A histidine exposed on a helix is the signature of Hpt domains, which use it to relay phosphoryl groups. The target here was an Hpt domain-containing protein from Ruthenibacterium, and the binder was a nanobody, numbered sequentially along its chain.

Target sequence: MNEPEFFSQLKAVDIDIDTALERFMGNQGLYVRFLLQLPEMLDFEAMRQSLEAQDQEAFYHQIHTLKGTAANLGVSAVSDCAHAILAELRTGGFRNMKKLQELLKEIETESERVVDTIHYCKGA

Starting nanobody: QVQLVESGGGLVQAGGSLRLSCAASGRTSYVNVVGWFRQAPGKEREFVAAIHRSRDFTYYADSVKGRFTISRDNAKNTVYLQMNSLKPEDTAVYYCAASDMALIGLRPDDYDYWGQGTQVTVSS

All structures and binding effects below were computed, so however reasonable they look, they remain unmeasured predictions.

The site was mostly helical and included target H64. The nanobody's CDR3 ran from that histidine across a nonpolar patch (F34, M41, L73) to R23, with CDR1 and CDR2 alongside. Each variant was compared with the parent sequence, meaning the best design up to that point.

## Variant 1: G105D

Binder G105, in CDR3, only brushed target N72. Replacing it with aspartate brought a large predicted loss, and no reliable binding mode emerged. The loop may need glycine's flexibility, or lack room for a charged side chain.

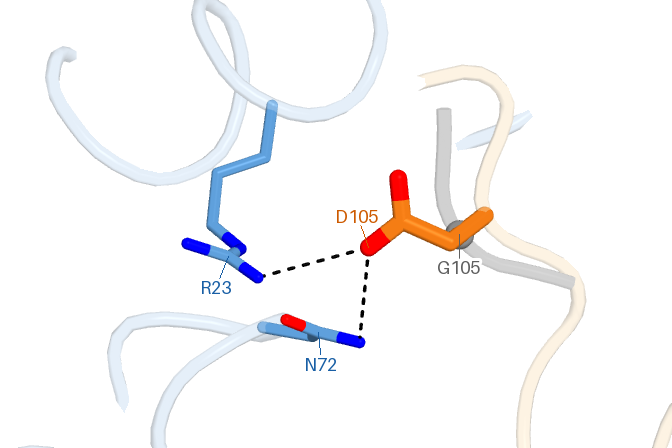
G105D near target R23 and N72, with the old side chain gray, the new one orange and target residues blue. These views use one predicted model apiece and draw its polar contacts as dashes; the discussion ignores those that don't recur across predictions.

## Variant 2: D100T

In CDR3, D100 hydrogen-bonded to target H64 and T65. Threonine left predicted binding essentially unchanged, and the parent sequence was kept. T100 retained a hydrogen bond to T65 and lay against H61, while binder D112 took up bonding to H64. Such compensation may explain why the charge was dispensable.

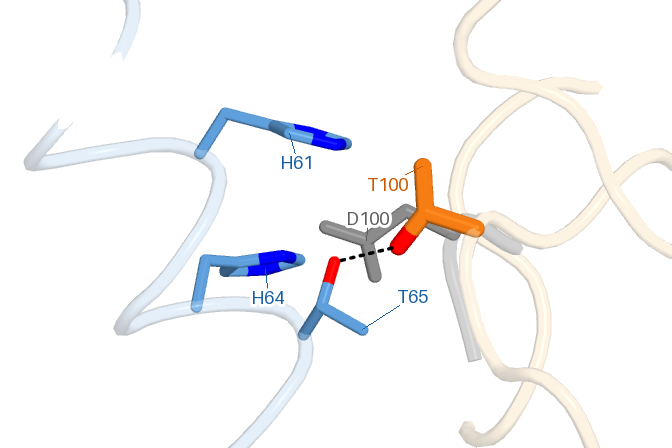
D100T with target H61, H64 and T65.

## Variant 3: M101S

The neighboring M101 lay over target G68 and N72. The calculation strongly disfavored serine and could not place the binder with confidence. A glycine leaves a helix surface open, and a small polar side chain probably covered it poorly.

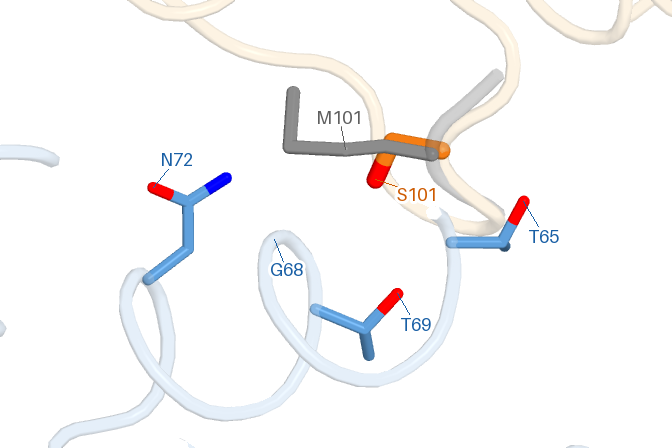
M101S with target T65, G68, T69 and N72.

## Variant 4: Y59R

Y59, in CDR2, hydrogen-bonded to target N27 and rested on L30. Arginine gave a large predicted loss, with the complex left uncertain. It can donate hydrogen bonds, but presumably could not replace a flat ring against leucine.

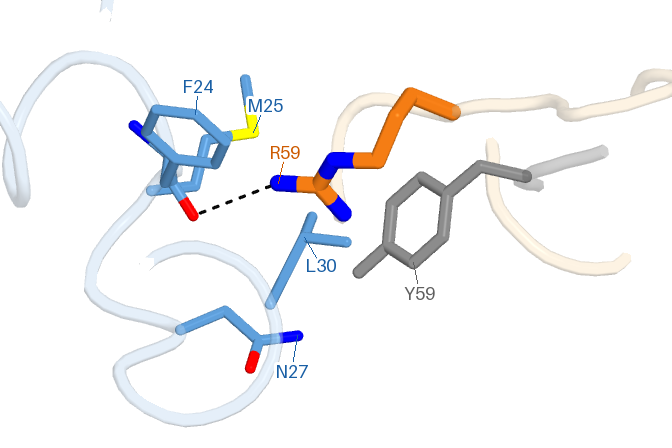
Y59R with target F24, M25, N27 and L30.

## Variant 5: R107P

R107 of CDR3 lay against target R23 despite their shared positive charge. Proline was heavily disfavored by the calculation, and no dependable model resulted. Any relief of repulsion was perhaps outweighed by lost contact or an altered loop shape.

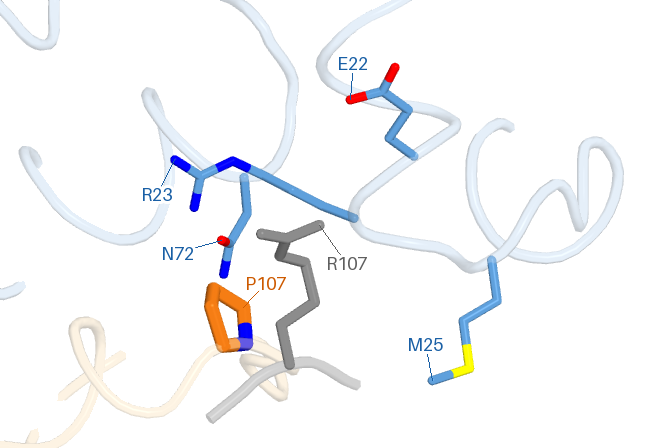
R107P with target E22, R23, M25 and N72.

## Variant 6: F57Y and M101Q

F57, in CDR2, grazed target R33, F34 and Q37, while M101 covered G68 and N72. Together, tyrosine and glutamine produced a large predicted loss and no trustworthy placement. Both add polarity, and glutamine's presence echoes the serine result, but their effects could not be separated.

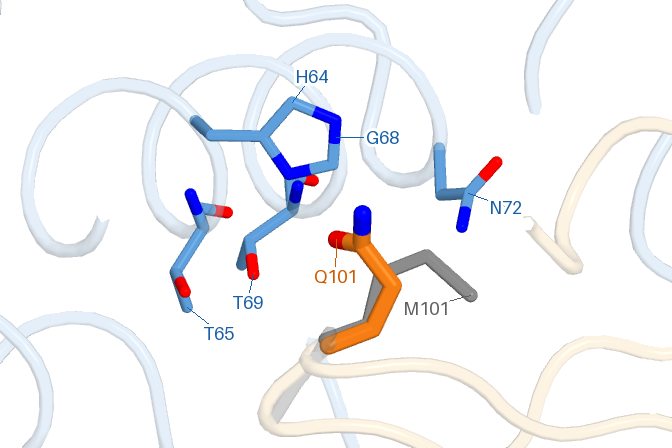
M101Q with target H64, T65, G68, T69 and N72.

## Variant 7: D100Y and D112N

Of these CDR3 aspartates, D100 bonded to target H64 and T65, and D112 just reached H64. The pair of substitutions was strongly disfavored by the calculation, leaving the binding mode unresolved. Since threonine was tolerated at 100, tyrosine's bulk is a plausible cause, though D112N may have contributed.

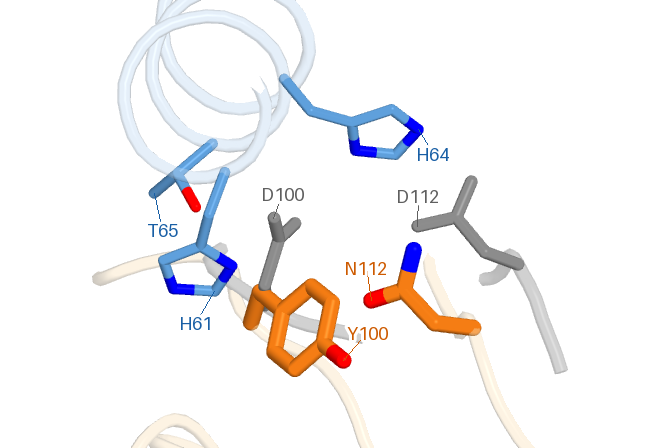
D100Y and D112N with target H61, H64 and T65.

## Variant 8: I104Y

I104, in CDR3, sat against target F34. A predicted loss followed with tyrosine, and the model gave no firm arrangement. A longer ring with a polar tip may fit here less well than a compact aliphatic group.

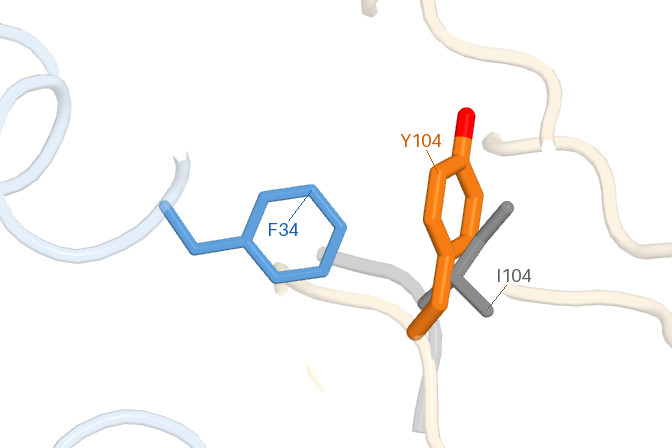
I104Y beside target F34.

## Variant 9: R107F

Phenylalanine next replaced the binder arginine that lay along target R23. The predicted loss was large, with no convincing complex. Rings can stack on arginine, but this and the proline result suggest that R107 offered something specific, perhaps support for the loop through nearby binder aspartates.

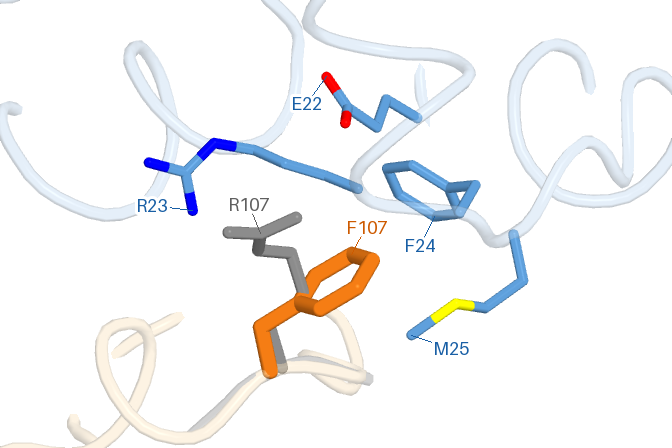
R107F, laid onto the earlier design's pose, with target E22, R23, F24 and M25.

## Variant 10: A102L

A102, in CDR3, touched target M41, and its backbone hydrogen-bonded to T69. Leucine yielded a predicted gain and entered the parent sequence. L102 kept both interactions and added side-chain contact with T65 and T69, apparently filling space that alanine had left empty.

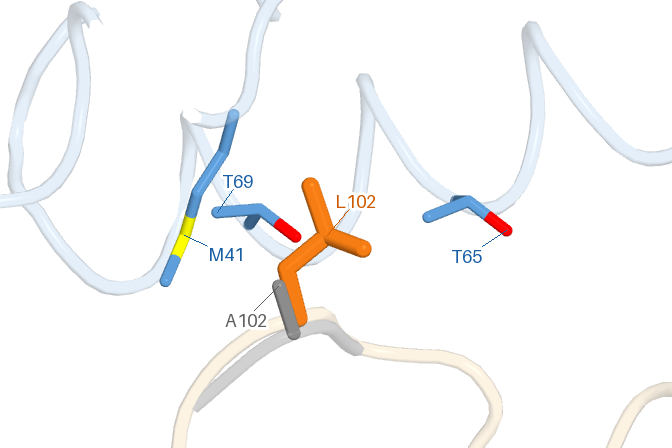
A102L with target M41, T65 and T69.

## Variant 11: M101I

M101, still over target G68 and N72, was changed to isoleucine. The calculation favored this substitution, and it was carried forward. I101 covered G68 and T69 instead, although binder D100 lost its backbone hydrogen bond to T65. Given the serine and glutamine variants, the position seemed to prefer a nonpolar group, with branching perhaps improving the fit.

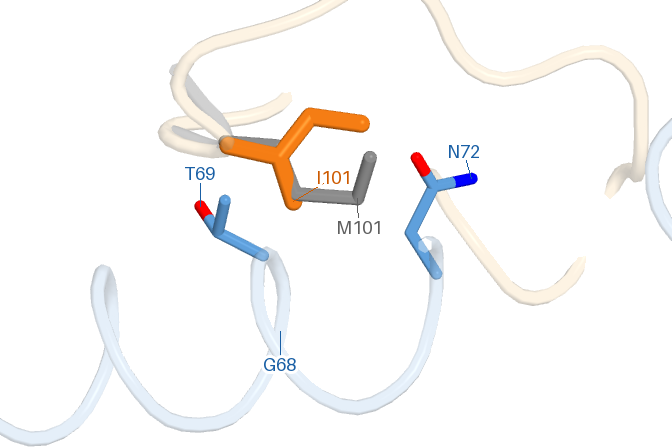
M101I with target G68, T69 and N72.

## Variant 12: Y30P and R55K

Y30, in CDR1, hydrogen-bonded to target E57 and leaned on H61. R55, in CDR2, had initially bonded to Q37 but now only skimmed M41. The combination caused a large predicted loss, and the binder's position became uncertain. Proline removed both ring and hydroxyl, but lysine could also have been responsible.

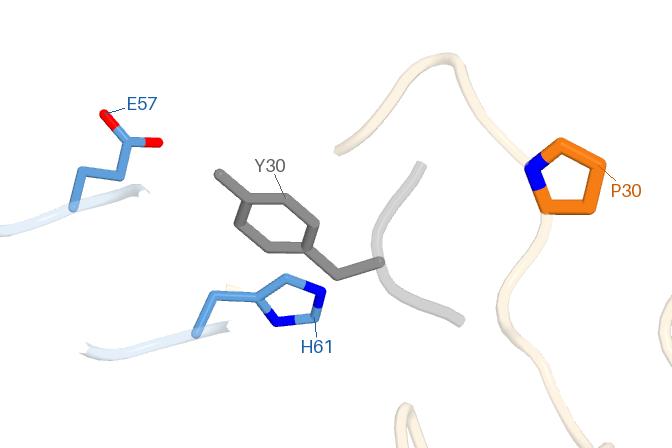
Y30P, laid onto the earlier design's pose, with target E57 and H61.

## Variant 13: L102W

Binder L102 now rested on target M41 and T65, its backbone still bonded to T69. Tryptophan was sharply disfavored by the calculation and produced no credible complex. The space that accepted leucine was probably too small for an indole.

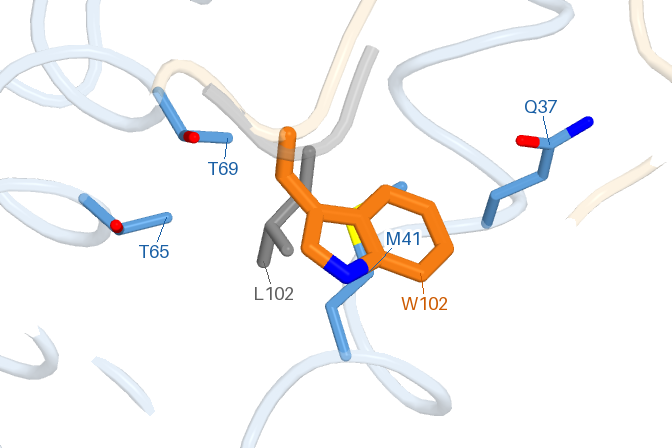
L102W with target Q37, M41, T65 and T69.

## Variant 14: L106W

L106, in CDR3, nestled against target F24 and M25. With tryptophan came a large predicted loss and no settled binding mode. Although this patch is nonpolar, the rigid double ring may have crowded it.

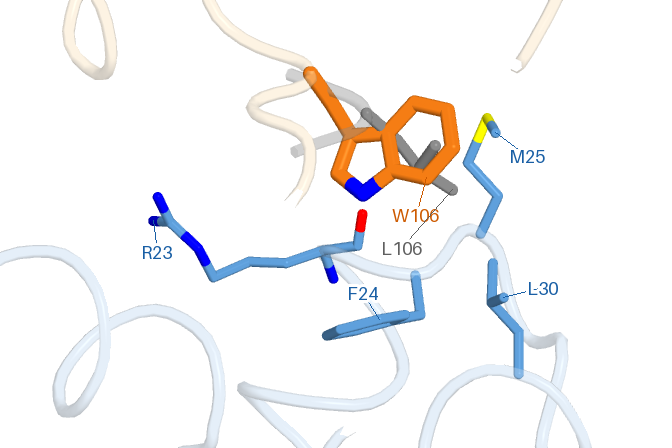
L106W with target R23, F24, M25 and L30.

## Variant 15: R55I

Binder R55, in marginal contact with target M41, was now replaced alone. The calculation strongly disfavored isoleucine. I55 lightly touched Q37 and M41, while binder I101 lost contact with T69 and D110 lost a hydrogen bond to N72. Other contacts formed, so these shifts do not readily explain the size of the loss.

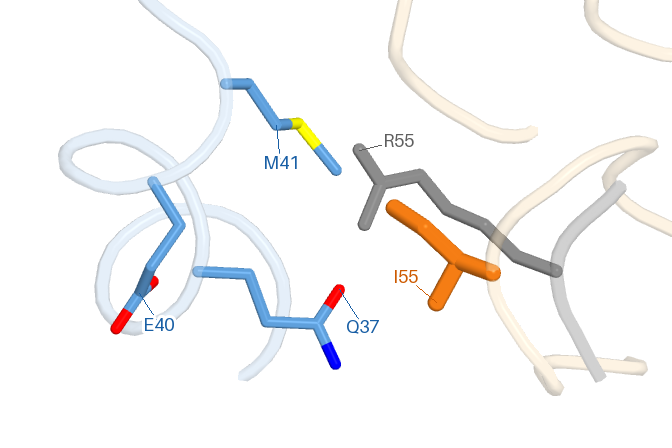
R55I with target Q37, E40 and M41.

## Variant 16: T28I and L103F

T28, in CDR1, had no consistent target contact, whereas L103, in CDR3, met target F34, M41 and L73. The substitutions together gave a predicted gain, and both were kept. I28 stayed off the interface, while F103 retained leucine's partners and also reached Q37, L38 and T69. Fuller occupation of this patch is a likely explanation, though neither substitution was tested alone.

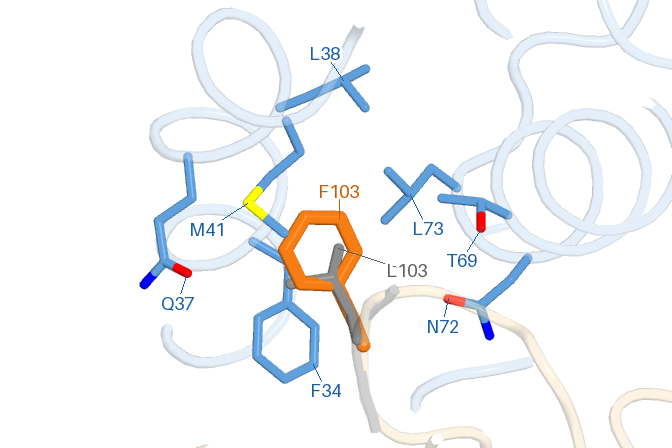
L103F with target F34, Q37, L38, M41, T69, N72 and L73.

## What the predictions favor

The best design combined T28I, M101I, A102L and L103F. It showed a large predicted gain over the start, with a confidently modelled interface.

Final nanobody: QVQLVESGGGLVQAGGSLRLSCAASGRISYVNVVGWFRQAPGKEREFVAAIHRSRDFTYYADSVKGRFTISRDNAKNTVYLQMNSLKPEDTAVYYCAASDILFIGLRPDDYDYWGQGTQVTVSS

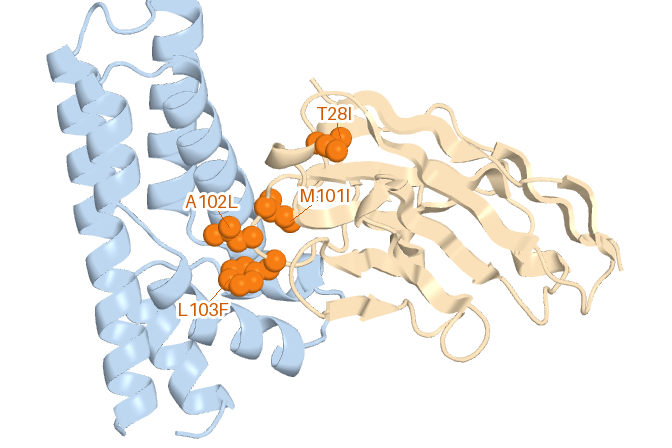
The final complex, with the target pale blue, the binder pale orange and side chains that differ from the start as orange spheres.

The predictions favor a nonpolar CDR3 core sized to each spot: isoleucine at 101 over target G68 and T69, leucine at 102 against M41 and T65, and probably phenylalanine at 103 among F34, L38 and L73. They also favor keeping binder I104, G105 and L106.

Around that core, position 100 suits a small hydrogen-bonding side chain near target T65. Target R23 is met by binder R107 and by salt bridges from D109 and D110, though those aspartates were never varied. Binder Y59 serves target N27 and L30, R27 and Y30 engage E57, and R55 appears worth keeping despite its sparse contacts.

The calculations argue against bulky rings at 102, 104 and 106, polar groups at 101, aspartate at 105, and replacing R107 merely because it faces a like charge.